# Fitting a nanobody to a DUF2922 protein

A surface that sets charged groups beside nonpolar ones poses a chemical problem. Covering its hydrocarbon can favor binding, but every polar group stripped of water needs a new partner. The DUF2922 domain-containing protein from Acetobacterium presents such a surface, built from helix, strand and loop.

Target sequence, possibly one domain of the protein: MAANTILQLTFKRSDLKTTTMSITNPKPGLTVDAVNTAMAGIIAKNIFAPDGMDLISKAKAELVVTDTTSFSMS

Starting binder, a 124-residue nanobody: QVQLVESGGGLVQAGGSLRLSCAASRRISGLYGMAWFRQAPGKEREFVAKIRWISGSTTYGDSVKGRFTISRDNAEYLVYLQMDSLKPEDTAVYYCAAFVRDPYYPNPDPKLYWGQGTQVTVSS

Predicted starting complex, target first:
């Protein structure tokens, strides 16, 4: 099975646009509380401001699971 | 309850200049930055400029870089927008905003205080 799991964290920026940070293969058993705490920490440390646009709030968090089924061709 | 009051708007010919001011009604605890936004009829509110309160560092929207300058008077809680080389597409209602950080932890919706806006009209 070739499953990929991506945690996508979306934040609102100081220009009121959004930005998304992706984390591949996050730890199993993530809770809503753990995700909330991580996002709050990212905002507080302001570690993602590439354009001088600070992160100001959490917009959403999504766990995306992609499952690939391959067909063998002859 | 913080109130933000913009002033300095008006009618100006293309190529002209205006200076907008924004005053806070009182001290703003937890203020980390102030900004200017604008909204033309039928359009979404657009970021114009921001200034981080303590450091004074500035950031501009692409459409105004090189023409507009944001500044502040830290002690008086005043923010200014100097607008030079004005174009008809700069016509909009200009809003002052204040960004306030939650002292215990960030919340999903930012604490933003908005002014009522001041009209800027640039004629050709």
């Amino acid at each position: 099975m070739a499953a990929n799991t991506i945690l996508q964290l979306t934040f609102k920026r100081s220009d009121l646009k959004t930005t998304t940070m992706s984390i591949t293969n996050p730890k199993p058993g993530l809770t809503v509380d753990a995700v909330n705490t991580a996002m709050a920490g990212i905002i507080a440390k302001n570690i993602f401001a590439p354009d001088g646009m600070d992160l100001i709030s959490k917009a959403k968090a999504e766990l995306v699971v992609t499952d690939t089924t391959s067909f063998s061709m002859s | 309850q913080v109130q933000l009051v913009e002033s300095g708007g008006g009618l100006v010919q293309a190529g002209g200049s205006l200076r907008l001011s924004c005053a806070a009604s009182r001290r703003i605890s937890g203020l980390y930055g102030m900004a200017w936004f604008r909204q033309a009829p039928g359009k979404e509110r657009e970021f114009v400029a921001k200034i981080r309160w303590i450091s004074g560092s500035t950031t501009y929207g692409d459409s105004v870089k090189g023409r507009f300058t944001i500044s502040r008077d830290n002690a008086e809680y005043l923010v200014y927008l100097q607008m030079d080389s004005l174009k008809p597409e700069d016509t909009a209602v200009y809003y002052c905003a204040a960004f306030v950080r939650d002292p215990y932890y960030p919340n999903p919706d930012p604490k933003l205080y908005w002014g009522q806006g001041t009209q800027v009209t640039v004629s050709s």

All structures and binding effects here are computed estimates that only experiments could confirm. Residues are numbered sequentially along each chain, without an antibody numbering scheme. Every mutation was in the binder, and each mutant was built on and compared with the current lead, the best design up to that point. The first lead was the starting nanobody, which could not be placed on the target with confidence.

## 1. R101M/N107Y

This mutant replaced two polar residues in the binder's third binding loop, CDR3, with more hydrophobic ones. Neither R101 nor N107 had an identifiable partner. Computed binding went down, and the pair was dropped. The mutant's position on the target was also uncertain, so no contact explained the decline.

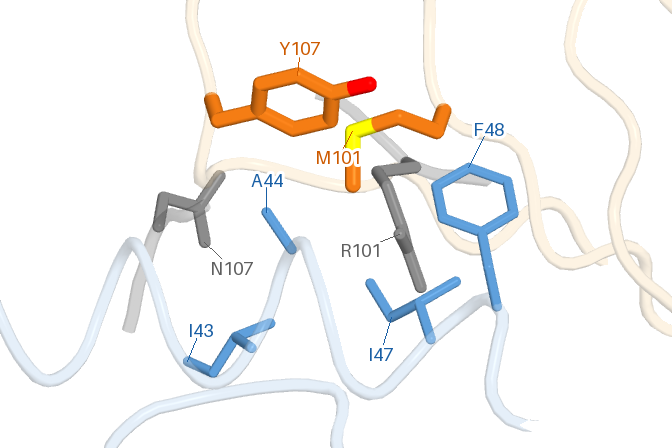
R101M/N107Y is shown with old side chains in gray, new ones in orange, and target residues I43, A44, I47 and F48 in blue. The close-ups each come from a single predicted structure, whose polar contacts are dashed; the description keeps to bonds found in a majority of the models.

## 2. R101T

Binder R101, with no known contacts, was changed alone to small, uncharged threonine. The modelled interface deteriorated, again without a dependable pose. Both mutants lacking this arginine had lost ground, which suggested that its charge or length was useful, and it was kept.

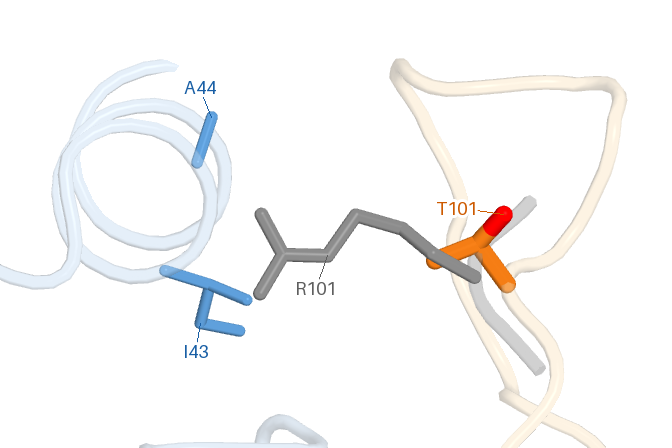
R101T is shown near target I43 and A44.

## 3. R52S

In CDR2, binder R52 had no assignable partner, and serine removed its positive charge and most of its reach. Computed binding fell. The serine could not be located reliably against the target either, so the cause stayed open and arginine remained.

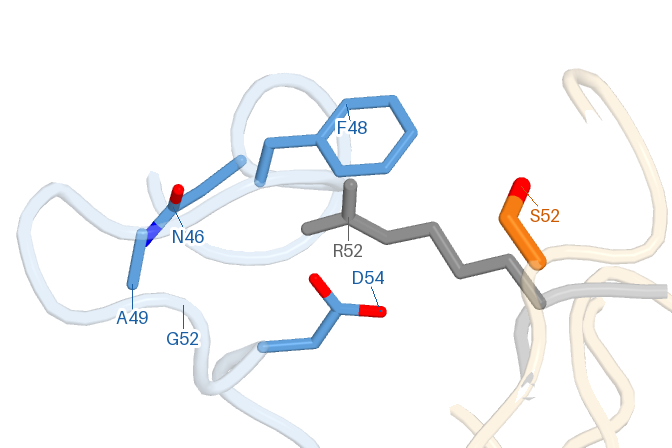
R52S is shown with target N46, F48, A49, G52 and D54.

## 4. F99H/P108M

Two CDR3 residues of unknown contacts changed together: F99 took a more polar ring, and rigid P108 became flexible methionine. The modelled interface deteriorated, leaving the lead unchanged. With no trustworthy pose, neither mutation could be singled out.

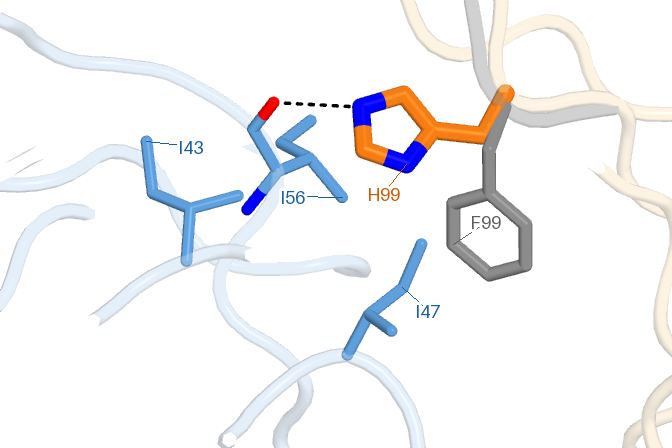
F99H is shown near target I43, I47 and I56, with the old binder laid onto the new pose.

## 5. D109L/P110H

This mutant exchanged an acid for leucine and a proline for histidine at adjacent CDR3 positions, neither with an established partner. Computed binding stayed about level, and the pair was not kept. Contacts could nevertheless be read: binder H110 rested against target I56, while binder L109 grazed target K58. A ring at 110 could evidently reach a nonpolar side chain, though here without net benefit.

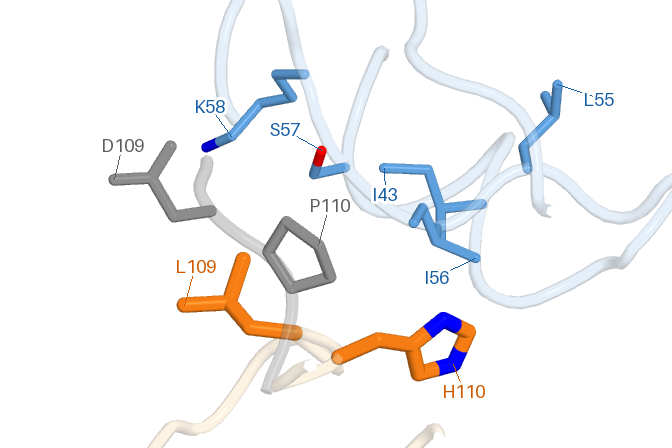
D109L/P110H is shown with target I43, L55, I56, S57 and K58.

## 6. T59S/P108V

Serine trimmed a methyl group from binder T59 in CDR2, and branched valine replaced P108 in CDR3. What the originals touched was unknown. Down went computed binding, and both mutations were discarded. The placement was too uncertain to reveal why.

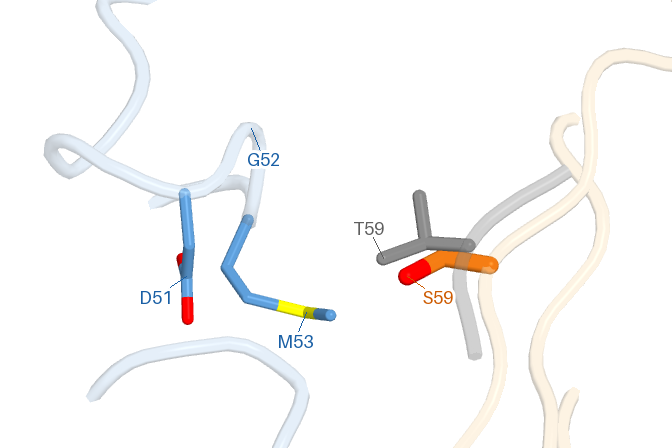
T59S is shown beside target D51, G52 and M53.

## 7. R52E

Glutamate reversed the charge of binder R52, whose partners were undefined. The modelled interface was essentially unchanged, and the lead kept its arginine. The mutant had no reliable pose. Since serine had cost something and the opposite charge had not, charge alone could not explain this position's behavior.

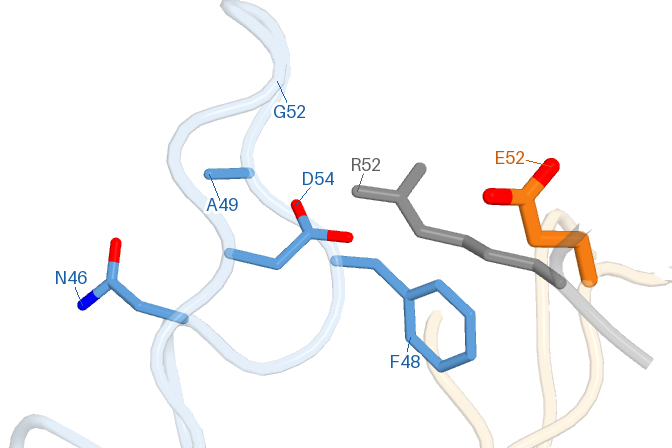
R52E is shown with target N46, F48, A49, G52 and D54.

## 8. P108Q

Binder P108, lacking any known contact, gave way to polar glutamine. Computed binding held steady, so the mutation was not adopted. The pose remained unresolved, and simply removing this proline was apparently not enough to help.

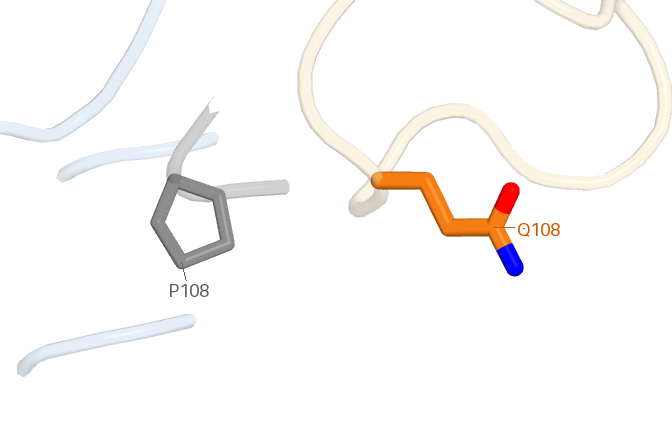
P108Q is shown with the old binder laid onto the new pose and no target residue close enough to draw.

## 9. P110Y

Tyrosine replaced binder P110, a CDR3 residue with no defined partner. The modelled interface improved, and this mutant became the current lead. Y110 lay against target I56, and the two residues formed a hydrogen bond between their backbones.

Proline has no backbone NH to donate, so replacing it may have helped the loop pair with the target strand while the ring covered the isoleucine. Histidine had reached I56 without that bond, although it had come with another mutation.

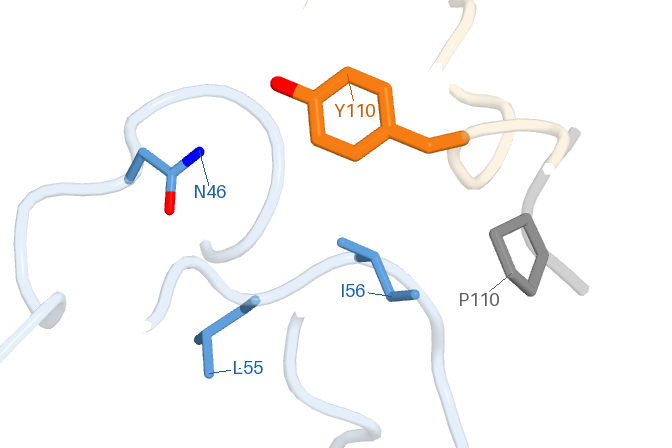
P110Y is shown with target N46, L55 and I56, with the old binder laid onto the new pose.

## 10. P108G

In the current lead, binder P108 made no lasting contact with the target, and glycine removed its ring altogether. Computed binding went up, and the mutation was carried forward. G108 only brushed target A40, I43 and K58, but the backbone of neighboring binder N107 gained a hydrogen bond to K58. Binder T59 lost its packing against target G52.

The benefit probably came from loop shape. Glycine permits backbone angles and close approaches that are difficult for methionine, valine or glutamine, none of which had helped in the starting design.

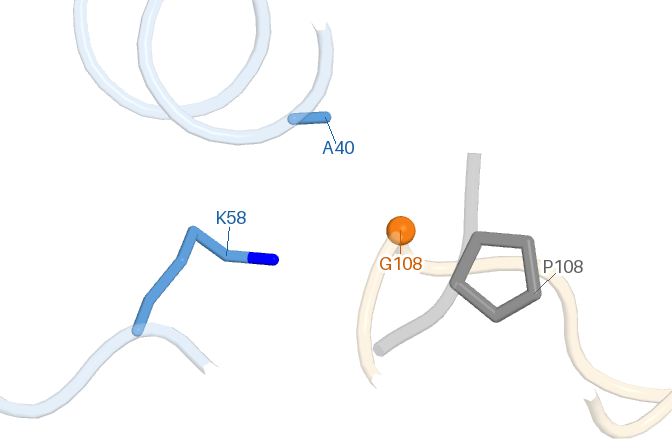
P108G is shown near target A40 and K58.

## 11. F99I/Y110S

This mutant removed two aromatic rings from CDR3. Binder F99 had packed against target S14 and I56, while Y110 covered target I43 and I56 and held its backbone bond to I56. The modelled interface deteriorated, and the lead stood.

I99 made only glancing contact with S14 and I56. S110 still touched I56, kept the backbone bond and added a side-chain bond to that backbone, but no longer reached I43. Elsewhere, binder R101 bonded to the backbone of target L55, and binder L112 met I56. The added contacts apparently could not replace the surface that the rings had covered.

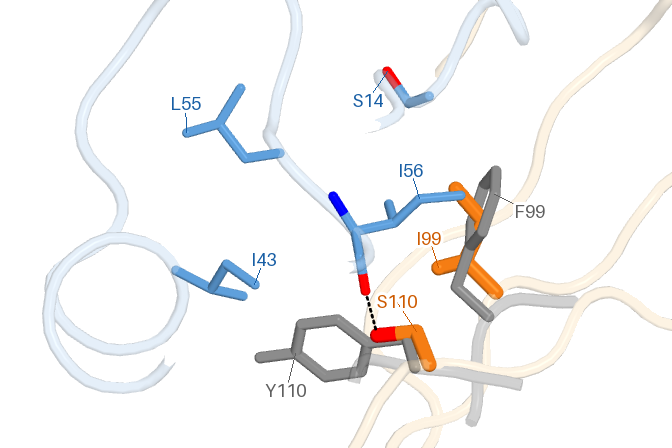
F99I/Y110S is shown with target S14, I43, L55 and I56.

## 12. R52M/T59K

These mutations moved a positive charge within CDR2. Binder R52 had formed a salt bridge with target D54 and a hydrogen bond to the backbone of target A49, while T59 skimmed target D51 and M53. Computed binding went down, and neither change was kept.

M52 was left with faint contact to D54. K59 bonded to the D51 backbone and leaned on M53, while binder K50 traded its packing against target S14 and M53 for a hydrogen bond to S14. Losing the arginine's polar contacts was a plausible cost in this pose, though the mutations were not separated and the earlier R52E, in an unsettled pose, had been neutral.

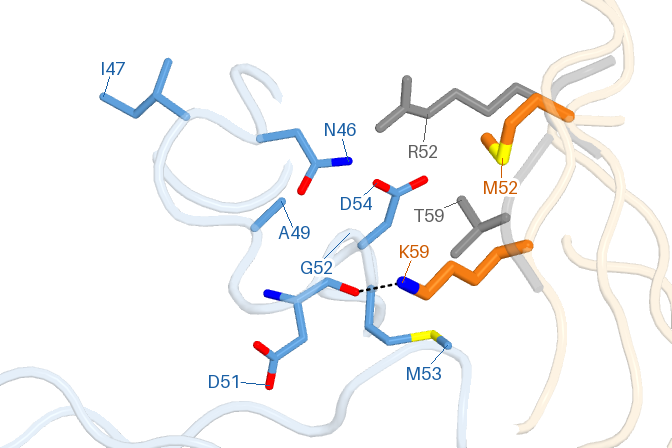
R52M/T59K is shown with target residues including A49, D51, M53 and D54.

## 13. Y32H/F99Y

Binder Y32 in CDR1, which touched and hydrogen-bonded to target D54, became histidine. F99, lying against target S14 and I56, gained a hydroxyl. The modelled interface improved, making this the current lead.

H32 kept the bond to D54 with less packing. Y99 preserved the phenylalanine's contacts and added a hydrogen bond to the S14 backbone. Satisfying a polar group without giving up the ring was a likely advantage, but the credit belonged to the pair.

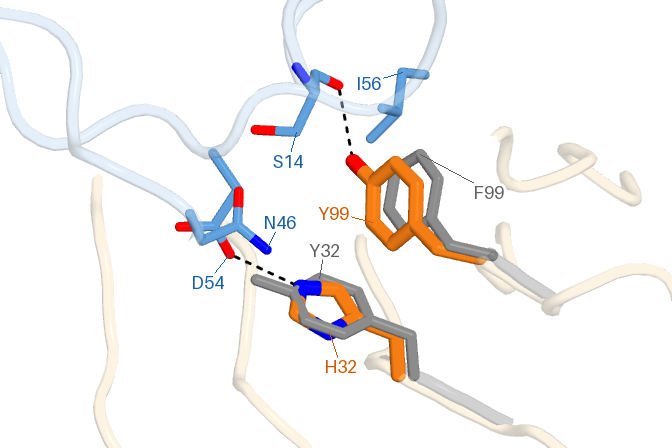
Y32H/F99Y is shown with target S14, N46, D54 and I56.

## 14. Y110S/L112W

This mutant shifted aromatic bulk along CDR3. Binder Y110 had covered target I43 and I56 and paired with the I56 backbone, whereas L112 only grazed target L16. Computed binding dropped sharply, and the mutant was set aside.

W112 spread across target S14, L16 and I56, but S110 kept only its packing against I56. Binder Y99 lost its bond to S14, N107 its bond to target K58, and D109 its contact with target S57. New contacts from binder H32 and Y99 to target D54, and from binder R52 to the target G52 backbone, did not compensate. The large tryptophan may have displaced a loop already loosened by losing tyrosine.

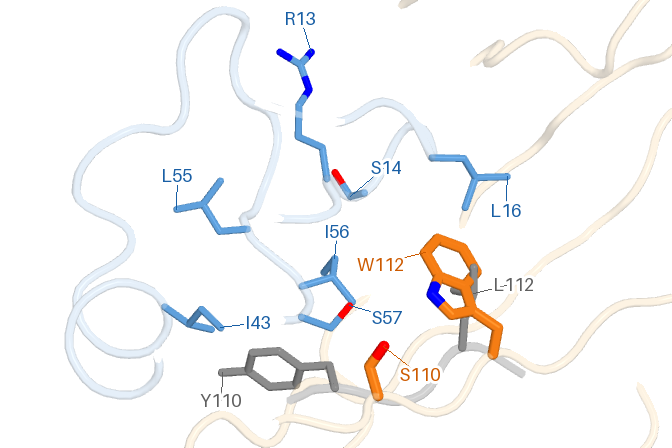
Y110S/L112W is shown with target residues including S14, L16, I43, I56 and S57.

## 15. H32R/N107H

Arginine replaced binder H32, which hydrogen-bonded to target D54, and histidine replaced N107, whose backbone bonded to target K58. There was little change in computed binding, and the lead was retained. R32 found no steady partner, despite a charge suited to aspartate. H107 preserved the backbone bond and also rested against K58, so a loss and a gain may have cancelled.

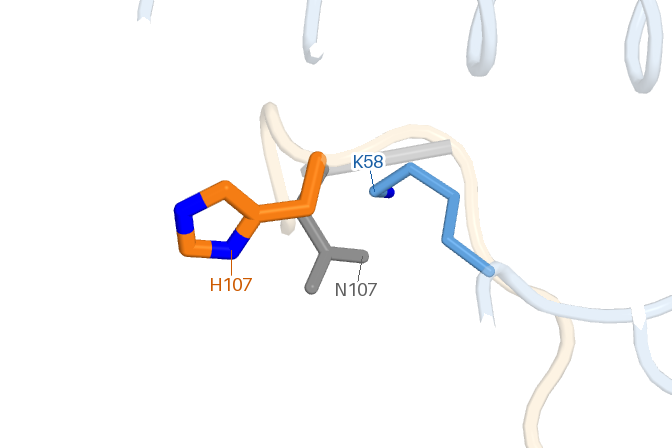
N107H is shown beside target K58.

## 16. G33A

Alanine added a methyl group at binder G33, a CDR1 position with no persistent target contact. The modelled interface neither improved nor deteriorated appreciably, and glycine stayed. A33 found no partner either, which probably explained the indifference.

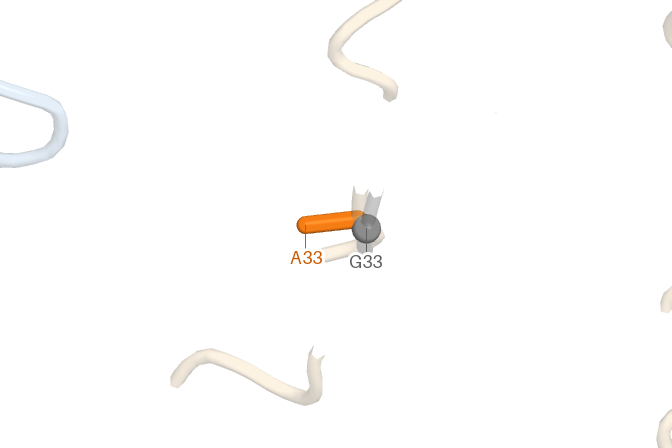
G33A is shown with no target residue close enough to draw.

## 17. Y99V/N107L

Two aliphatic residues entered CDR3. Binder Y99 had packed against target S14 and I56 and bonded to the S14 backbone, while N107 held target K58 through its own backbone. The modelled interface deteriorated severely, and the pair was dropped.

The binder could no longer be placed with confidence. Valine lacked both the ring and the hydroxyl, making position 99 the likelier cause, especially as the bond from 107 had survived a different side chain. A contribution from leucine could not be excluded.

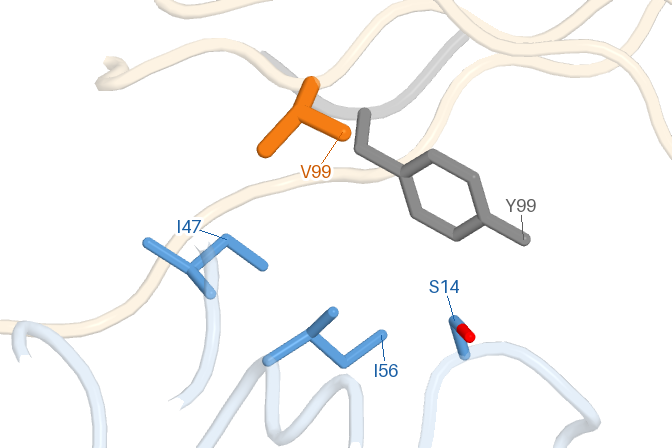
Y99V is shown with target S14, I47 and I56.

## 18. V100I/L112I

Two conservative changes were made in CDR3, where binder V100 had no steady target contact and L112 lightly touched target L16. Computed binding went up, and this mutant became the current lead.

I100 still made no lasting contact, but I112 settled against target I56, and binder H32 gained packing against target D54. Isoleucine may have fitted beside I56 without the disruption seen in the tryptophan mutant. An indirect effect of I100 on the loop was also possible.

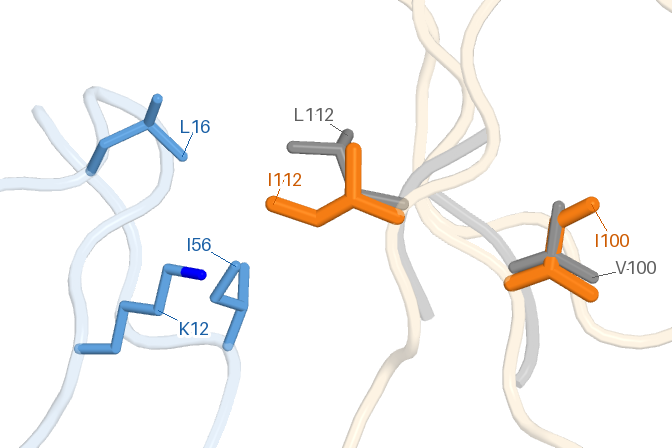
V100I/L112I is shown with target K12, L16 and I56.

## The resulting design

The best design combined Y32H/F99Y/V100I/P108G/P110Y/L112I. Its computed binding was far better than that of the start, and its interface was predicted with moderate confidence.

Final sequence: QVQLVESGGGLVQAGGSLRLSCAASRRISGLHGMAWFRQAPGKEREFVAKIRWISGSTTYGDSVKGRFTISRDNAEYLVYLQMDSLKPEDTAVYYCAAYIRDPYYPNGDYKIYWGQGTQVTVSS

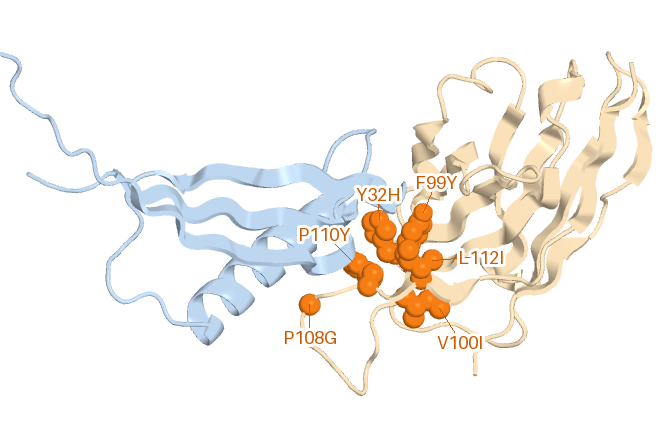
The whole final complex is shown with the target in pale blue, the binder in pale orange, and side chains that differ from the start as orange spheres.

## What this target wants from a binder

The predictions favored a nonpolar cluster around target I56, supplied by binder Y99, Y110 and I112. Tyrosine at 110 also covered target I43 and paired backbones with I56, while tyrosine at 99 bonded to the target S14 backbone. Glycine was preferred at binder 108, next to the N107 backbone that bonded to target K58. Binder D109 added a salt bridge and a hydrogen bond to K58 and touched target S57.

Target D54 was met by polar partners: salt bridges from binder K50 and R52, and a hydrogen bond from H32. Binder framework residues completed the surface, with F37 against target D15 and L16, F47 against D15 and M53, and W114 against L16. These three and K50 were never varied.

The predictions disfavored mutants with small or aliphatic residues in place of the rings at 99 and 110, tryptophan at 112 alongside serine at 110, and serine or methionine at 52, although most of that evidence came from paired mutations. Only P110Y and P108G showed a computed benefit on their own, pointing to aromatic cover of I56 and a CDR3 backbone free to meet the target strand.